The starting design is an 86-residue minibinder against the coenzyme Q-binding protein COQ10 START domain-containing protein from Gammaproteobacteria.

Target sequence: MPTISRSVLVPHSAAQMYAIVNDVEHYPEFVPWCSGSEFKMLADNQKQATLHFSRGTIKTAFTTRNTLTEGEIIAMQLLDGPFKQLHGAWTFTDIDDIGSRVELALQFELSNPMLKIALEAFFNQLCDRMVSSFVERARQLY

Starting binder: EKKKKKIEKLKAKYIKNGKKKKAKMEVEGEYDENGKIAYPKEAELWLYDEDDNLIEIYFLYAYNKEKSKKLYKIMKNIKKEYLEED

Here is the predicted structure of the unmutated complex.
Amino acid sequence: MPTISRSVLVPHSAAQMYAIVNDVEHYPEFVPWCSGSEFKMLADNQKQATLHFSRGTIKTAFTTRNTLTEGEIIAMQLLDGPFKQLHGAWTFTDIDDIGSRVELALQFELSNPMLKIALEAFFNQLCDRMVSSFVERARQLY
Amino acid sequence: EKKKKKIEKLKAKYIKNGKKKKAKMEVEGEYDENGKIAYPKEAELWLYDEDDNLIEIYFLYAYNKEKSKKLYKIMKNIKKEYLEED
């Protein structure tokens, strides 16, 4: 099962970075290729988020159920999208008083094996661009 | 014959153990007069397993010289510990 693992070390607290990553309502303002977002709370600690992405003639959307542990974890499970399954988490860990580590760990299975190489490359690029956009957002806000 | 097959299995084990974890690190920022990084503003650390599969990428983005130096030291320790793991 393909995996993506990314970490970023930033001079911002785990709580600050958690707030940015959990702010799906504002993703279209700063996340590249994100053309829209919707969300609804399913419970105190669960959010359903749909993110729309558009790049050139390609348009797609992902709907996830996010289970929230404030300031620490955003666990994600795919409900709808171009994958047979996708699950994983963002995790946020303070590094003393100097910064934090923001980690993305995903596991996914593609629906169409004929598109495997192209779709995996695109998704890896999207994850990397999302990580950098969260860091830039933090620089602007804090 | 059995001894010869045991030797061939040991050779295959040594060839496999000759493959090692790899890491690549790049840093950008301001350098001192000796050419050493003094203010690491951005850095990337790429970790590979013994089969050259990319298993993790670490990024550093820092906007404060003192904090950046401390975070970069942490990234270097992550690289060191990864390469020393069995």

Every structure and binding outcome here is a computed prediction, with nothing measured.

The binder's third strand lies alongside a target strand, with backbone hydrogen bonds from binder Ile57, Phe59 and Tyr61 to target Ser5, Ser7 and Leu9. In the following loop, binder Tyr63 meets target Pro11, His12 and Arg139. The binder's second helix covers a largely hydrophobic target patch formed by Leu9, Val10, Pro11 and Ile98. Each mutant is compared with the baseline, the best design so far.

## Mutant 1: L71F

Q: How does L71F change binding to the target?

A: It is predicted to erode binding severely. Binder Leu71, in the second helix, nestles among target Leu9, Val10, Pro11 and Ile98. With phenylalanine, no reliable bound arrangement emerges. The larger, rigid ring may be hard to accommodate as this design sits.

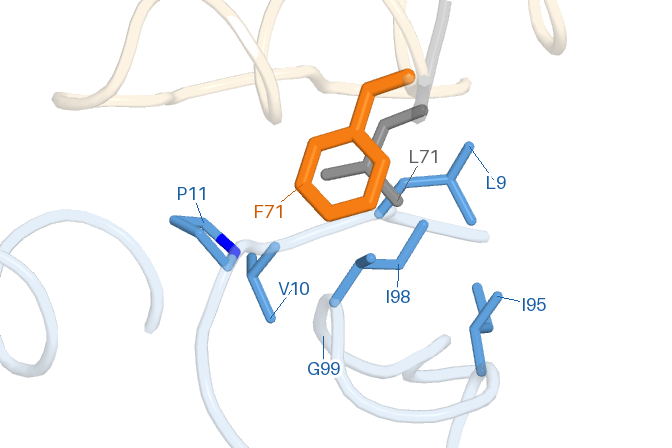
L71F near target Leu9, Val10, Pro11 and Ile98, with the old side chain gray, the new one orange and target residues blue. The close-ups each come from a single predicted structure, whose polar contacts are dashed; the description keeps to bonds found in a majority of the models.

## Mutant 2: I74V

Q: Does I74V weaken binding?

A: Yes, greatly, according to the prediction. Binder Ile74, on the same helix, only grazes target Leu9, Ile95 and Ile98, yet removing one methyl group leaves the binder's placement uncertain. Such light contacts do not explain so large a loss.

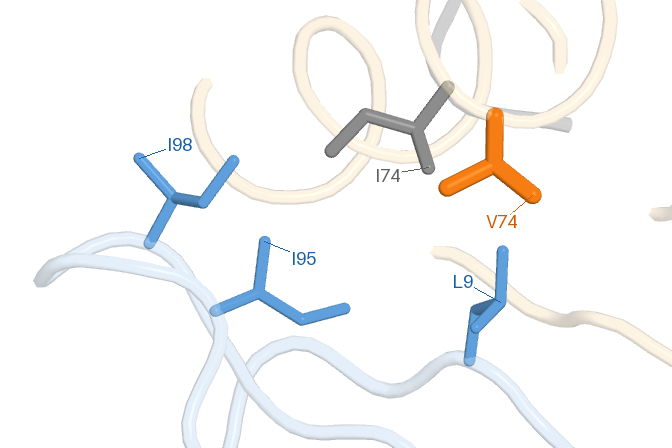
I74V, overlaid on the earlier design's pose, near target Leu9, Ile95 and Ile98.

## Mutant 3: I74F

Q: Can you tell me if I74F compromises binding?

A: Yes, predicted binding is badly compromised. A ring in place of Ile74's light touch on the target also yields no dependable complex. Since smaller and larger side chains both fare poorly, isoleucine's shape may matter, perhaps for seating the helix.

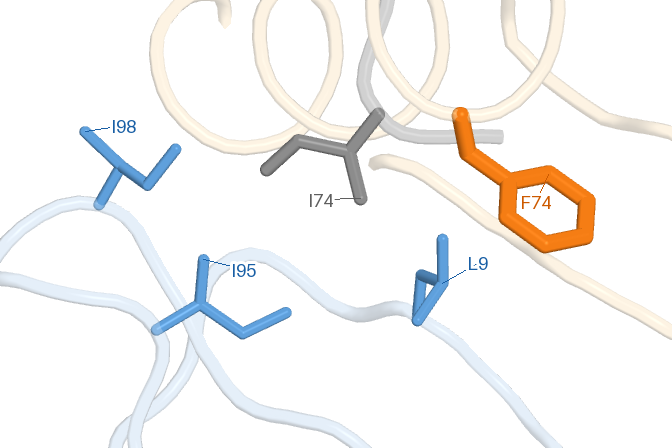
I74F, overlaid on the earlier design's pose, beside target Leu9, Ile95 and Ile98.

## Mutant 4: L60I

Q: What's the verdict on L60I?

A: Neutral, with predicted binding about the same. In the binder's third strand, Leu60 brushes target Leu9, while isoleucine rests against it more fully. The two similarly sized hydrophobic residues seem to serve equally well, and the baseline keeps leucine.

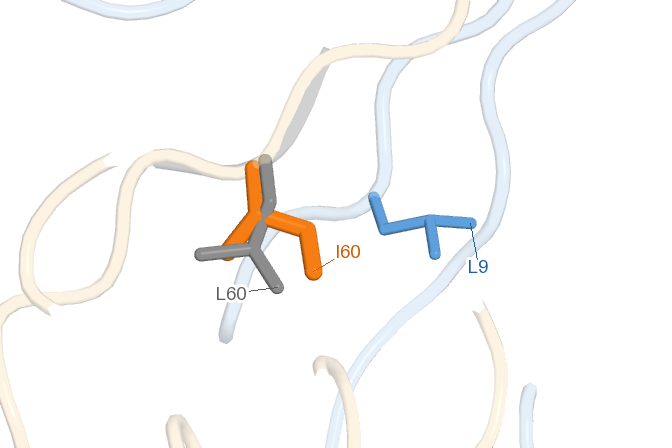
L60I next to target Leu9.

## Mutant 5: K67Y

Q: With K67Y, does the binder become less sticky toward the target?

A: Yes, it is expected to be far less sticky. Binder Lys67, in the second helix, lies against target Pro11 and Ile98, and the tyrosine mutant finds no convincing position. Lysine offers both a flexible hydrocarbon stem and a charged tip, a combination tyrosine lacks.

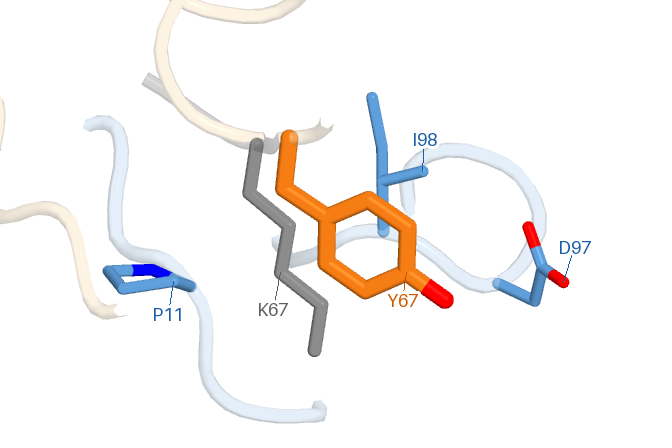
K67Y near target Pro11, Asp97 and Ile98.

## Mutant 6: K67M

Q: What does K67M do to binding?

A: It sharply erodes predicted binding. Methionine could in principle mimic the lysine stem against target Pro11 and Ile98, but the docking is again uncertain. Both replacements remove the positive charge, which may matter near target Asp97, although the baseline shows no salt bridge there.

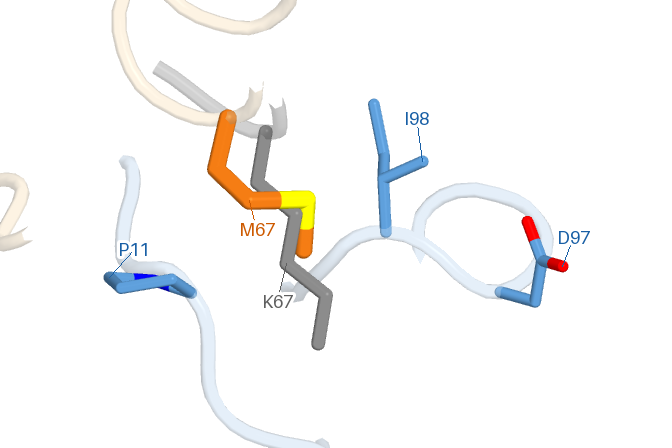
K67M with target Pro11, Asp97 and Ile98.

## Mutant 7: Y61F

Q: Does Y61F weaken binding?

A: No, modelled binding looks unaffected. Either ring at this binder strand position touches target Val8 and Val135, and the backbone hydrogen bond to target Leu9 persists. The hydroxyl appears dispensable, though the baseline retains tyrosine.

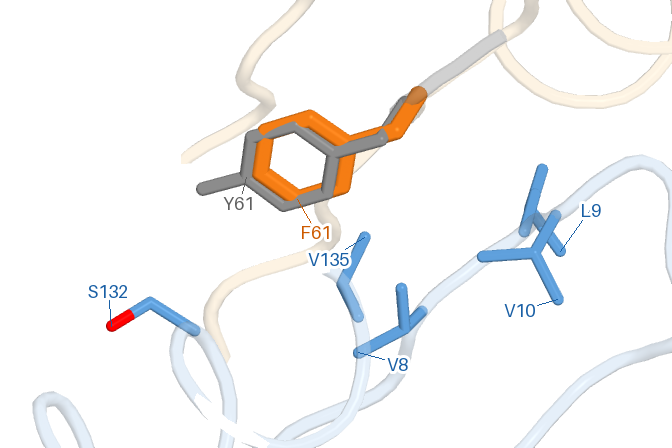
Y61F among target Val8, Leu9 and Val135.

## Mutant 8: L71E

Q: Is binding compromised by L71E?

A: Yes, heavily so in the prediction, which gives no trustworthy binding mode. Glutamate puts a charge where binder Leu71 meets target Leu9, Val10, Pro11 and Ile98. Shielding a carboxylate from water among nonpolar side chains is probably too costly.

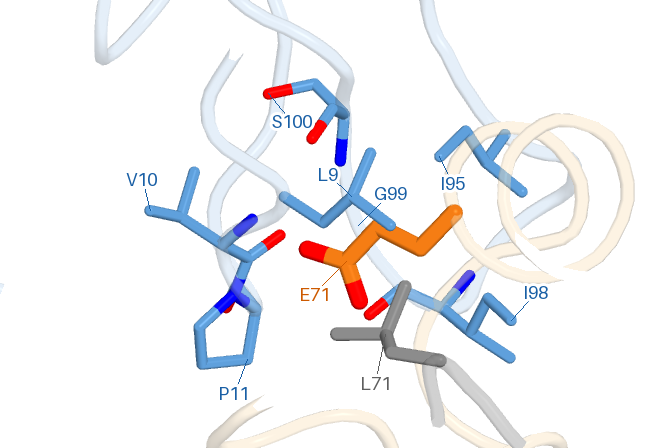
L71E, overlaid on the earlier design's pose, near target Leu9, Val10, Pro11 and Ile98.

## Mutant 9: M75Y

Q: What's the verdict on M75Y?

A: Unfavourable, with much weaker predicted binding. Binder Met75 leans on target Leu9 from the second helix, and with tyrosine the complex is no longer well defined. A stiff ring may not fit where methionine can bend.

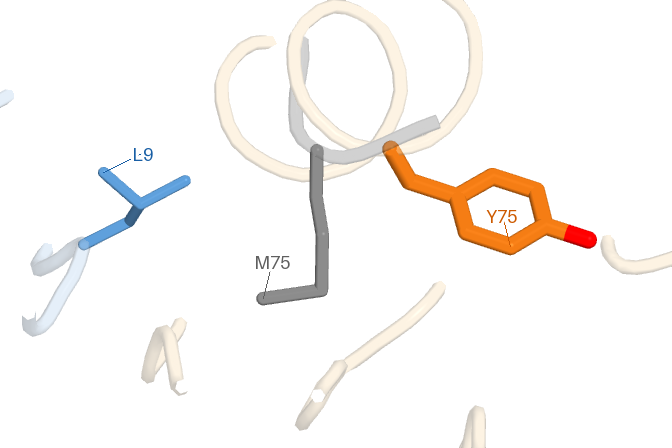
M75Y, overlaid on the earlier design's pose, beside target Leu9.

## Mutant 10: L71M

Q: Does L71M make the binder less sticky?

A: Yes, it is computed to be less sticky. Methionine keeps binder Leu71's contacts with target Leu9, Val10 and Ile98 but loses Pro11. It suits the greasy surroundings, yet its unbranched chain seems to fill the space less well.

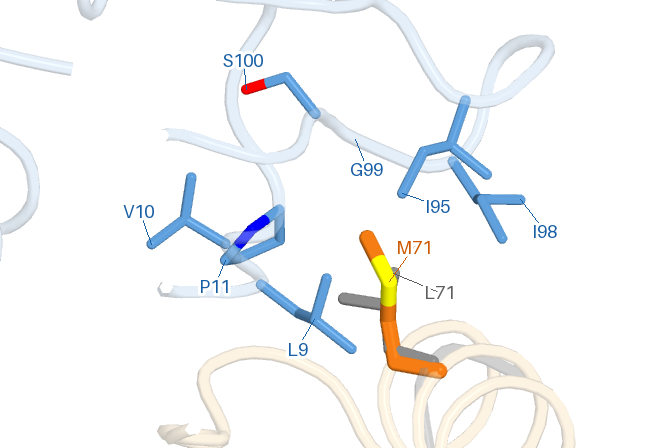
L71M among target Leu9, Val10, Pro11 and Ile98.

## Mutant 11: K70S

Q: How does K70S change binding?

A: It is expected to erode binding greatly. Binder Lys70 reaches from the second helix to target Ile98, whereas the serine mutant has no clear placement. Serine is probably too short to cover Ile98, and it also favours helices less than lysine does.

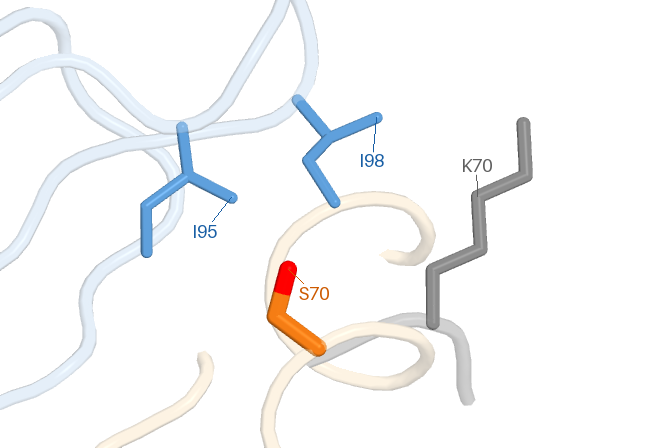
K70S, overlaid on the earlier design's pose, near target Ile95 and Ile98.

## Mutant 12: Y58H

Q: Does Y58H weaken binding?

A: No, it is predicted to strengthen it greatly. In the binder's third strand, Tyr58 touches target Ser7 and Arg101 and hydrogen-bonds to the arginine. Histidine leaves Arg101 and hydrogen-bonds to Ser7.

Meanwhile, binder Ile74 settles against target Leu9 and Ile95. Binder Glu56 loses its hydrogen bond to target Ser7 and its salt bridge to Arg101, but also escapes the like charge of target Glu103. The smaller polar ring may let the binder sit more comfortably overall. Y58H joins the baseline.

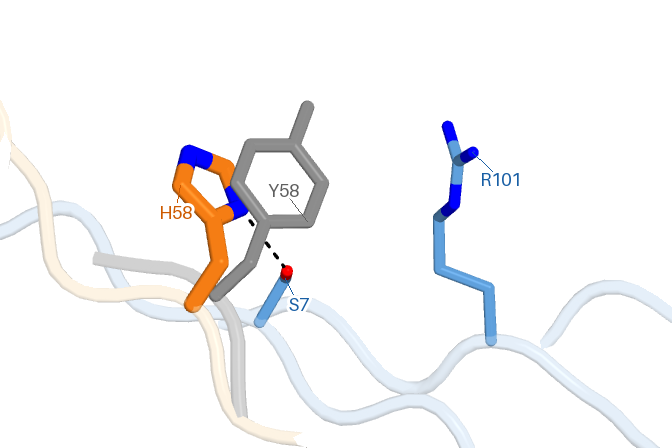
Y58H beside target Ser7 and Arg101.

## Mutant 13: I57T

Q: Can you tell me whether I57T compromises binding?

A: Yes, computed binding is compromised. Threonine preserves this binder strand position's backbone hydrogen bonds to target Ser5 and Ser7 and its contact with Arg6, but neighbouring Glu56 slips off target Ser5. Isoleucine's larger nonpolar surface may steady this end of the pairing.

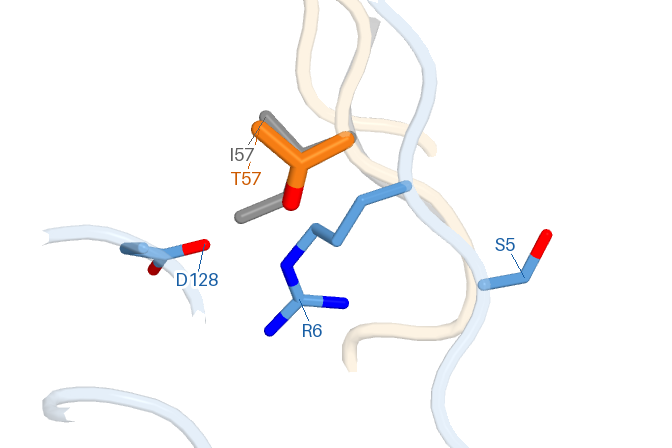
I57T near target Ser5, Arg6 and Asp128.

## Mutant 14: I55K

Q: What's the verdict on I55K?

A: Favourable: predicted binding improves. Either residue at this binder strand position only skims target Ser5, while binder Ile78, in the second helix, gains contact with target Arg101. The local contacts do not explain the gain, so the effect may be indirect. I55K is carried forward with Y58H.

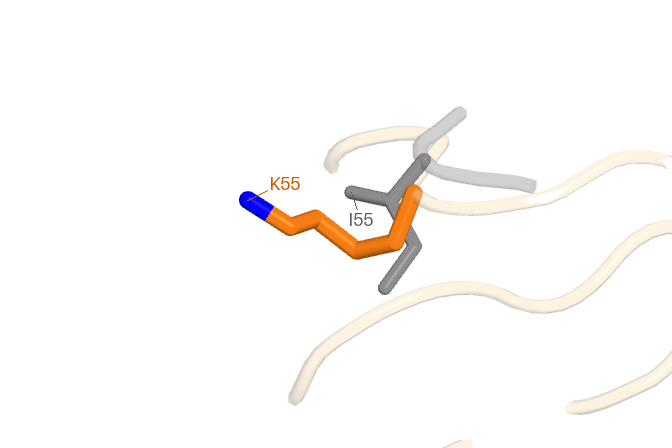
I55K, with no target residue close enough to be drawn.

## Mutant 15: L71F

Q: On the updated baseline, does L71F make the binder less sticky?

A: No, it is modelled as about equally sticky. Binder Leu71 now touches target Leu9, Val10 and Ile98, and phenylalanine adds Pro11 and Ile95 without a net benefit. The same mutation was very damaging earlier, so room for the ring apparently depends on the rest of the design. Leucine stays.

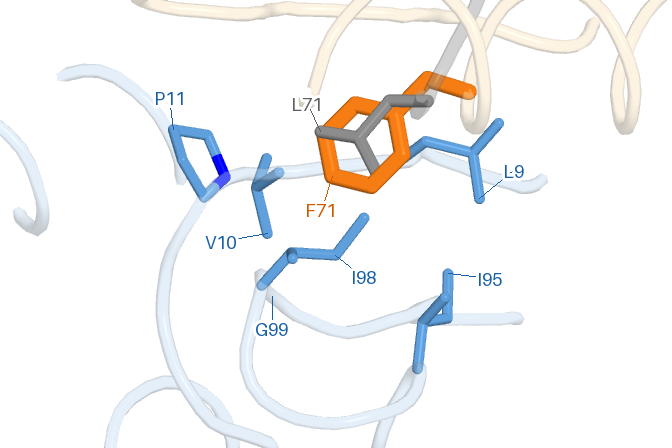
L71F among target Leu9, Val10, Pro11, Ile95 and Ile98.

## Mutant 16: K3L

Q: How does K3L affect binding?

A: It leaves predicted binding essentially as is. Neither lysine nor leucine at this spot in the binder's first helix makes lasting contact with the target, which probably explains the indifference. The mutation is not kept.

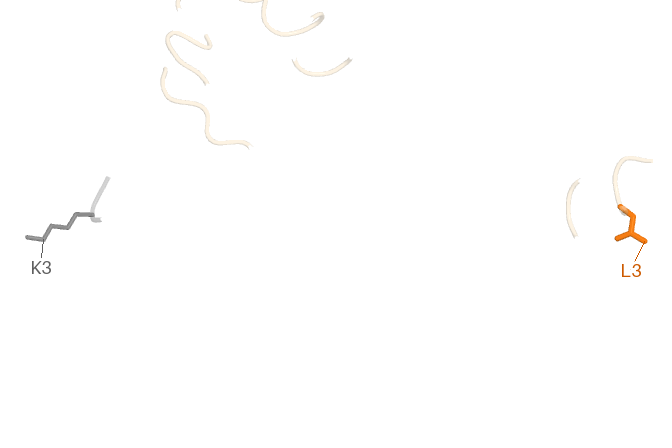
K3L, with the old binder overlaid on the new pose and no target residue near enough to draw.

## Mutant 17: Y61F

Q: Does Y61F weaken binding on the current baseline?

A: No, binding again looks unaffected in the prediction. Phenylalanine preserves binder Tyr61's contacts with target Val8 and Val135 and the backbone bond to Leu9. On both baselines the ring seems sufficient, and tyrosine remains.

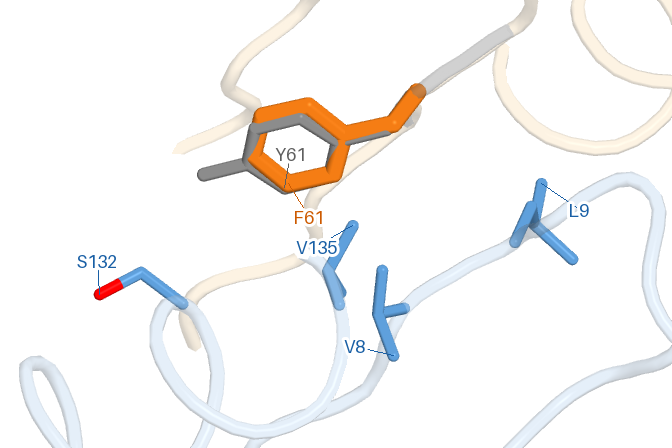
Y61F near target Val8, Leu9, Ser132 and Val135.

## Mutant 18: Y63T

Q: Is binding compromised by Y63T?

A: Yes, severely, as modelled. The binder's loop residue Tyr63 spans target Pro11, His12 and Arg139, whereas threonine scarcely reaches Pro11. Binder Tyr61 picks up Pro11 and Arg139 but leaves target Val8, and binder Ile57 loses its backbone bond to target Ser5. The large ring thus seems to help hold the whole strand in place.

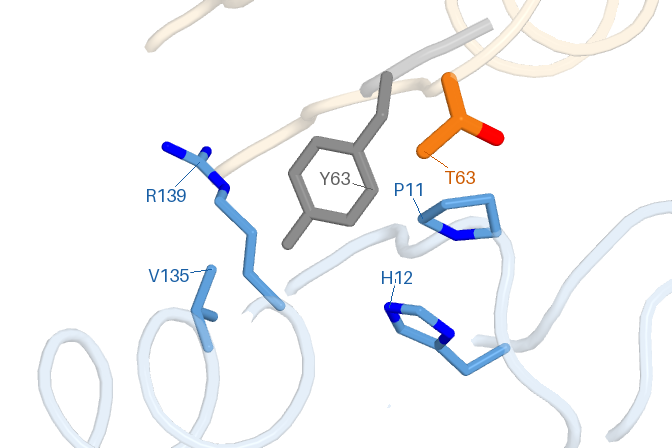
Y63T near target Pro11, His12, Val135 and Arg139.

## Mutant 19: F59Y

Q: What's the verdict on F59Y?

A: Favourable, with stronger predicted binding. Tyrosine keeps binder Phe59's backbone bonds to target Ser7 and Leu9 and its contacts with Val8 and Val131, and adds a hydrogen bond to Asp128 on a target helix. Binder His58 also closes against target Ser7, and binder Leu71 reaches target Ile95. A hydroxyl probably pays here because a carboxylate lies just beyond the ring. F59Y is kept.

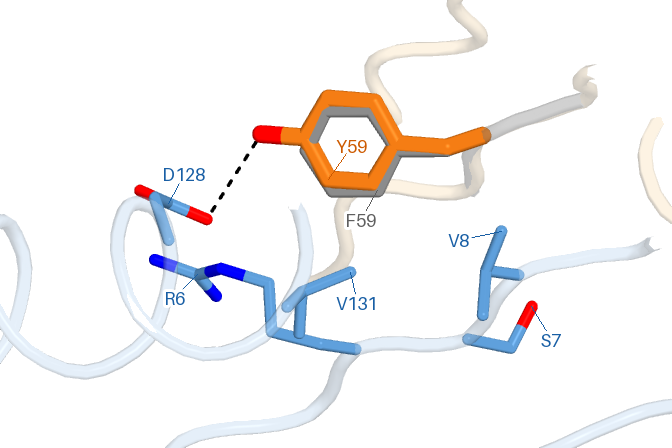
F59Y with target Ser7, Val8, Asp128 and Val131.

## What the target wants

The best design combines I55K, Y58H and F59Y. Its predicted binding is far better than the starting design's, and its interface is modelled with confidence.

Final binder: EKKKKKIEKLKAKYIKNGKKKKAKMEVEGEYDENGKIAYPKEAELWLYDEDDNLKEIHYLYAYNKEKSKKLYKIMKNIKKEYLEED

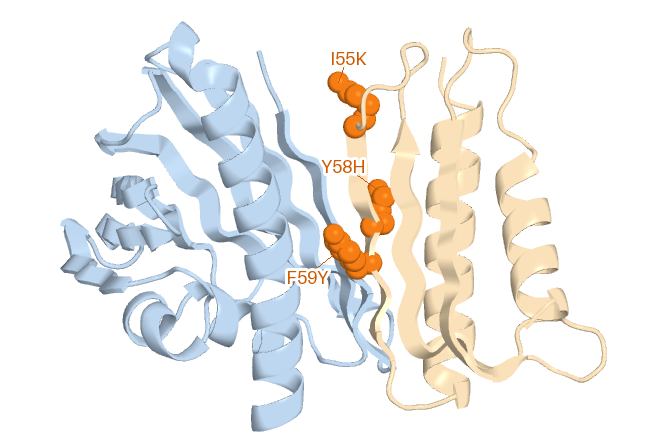
The whole final complex, with the target pale blue, the binder pale orange and the side chains that differ from the start as orange spheres.

The predictions favour a binder strand paired with target Ser5 to Leu9 through the backbone of binder positions 57, 59 and 61. Along it, they prefer isoleucine over threonine at 57, histidine at 58 for target Ser7, and tyrosine at 59 to cover target Val8 and Val131 while reaching Asp128. Leucine or isoleucine serves at 60, and tyrosine or phenylalanine at 61. Lysine is preferred to isoleucine at 55, for unclear reasons. Loop position 63 favours a large ring against target Pro11, His12 and Arg139.

The binder's second helix carries the rest of the interface, over target Leu9, Val10, Ile95 and Ile98. Here the predictions favour Leu71, Ile74 and Met75, with the long side chains of Lys67 and Lys70 beside target Ile98. They argue against shrinking Tyr63, putting glutamate or methionine at 71, resizing Ile74, placing tyrosine at 75, or replacing either of those lysines. Most of these helix preferences come only from the starting design, and L71F shows that tolerance can shift with the baseline.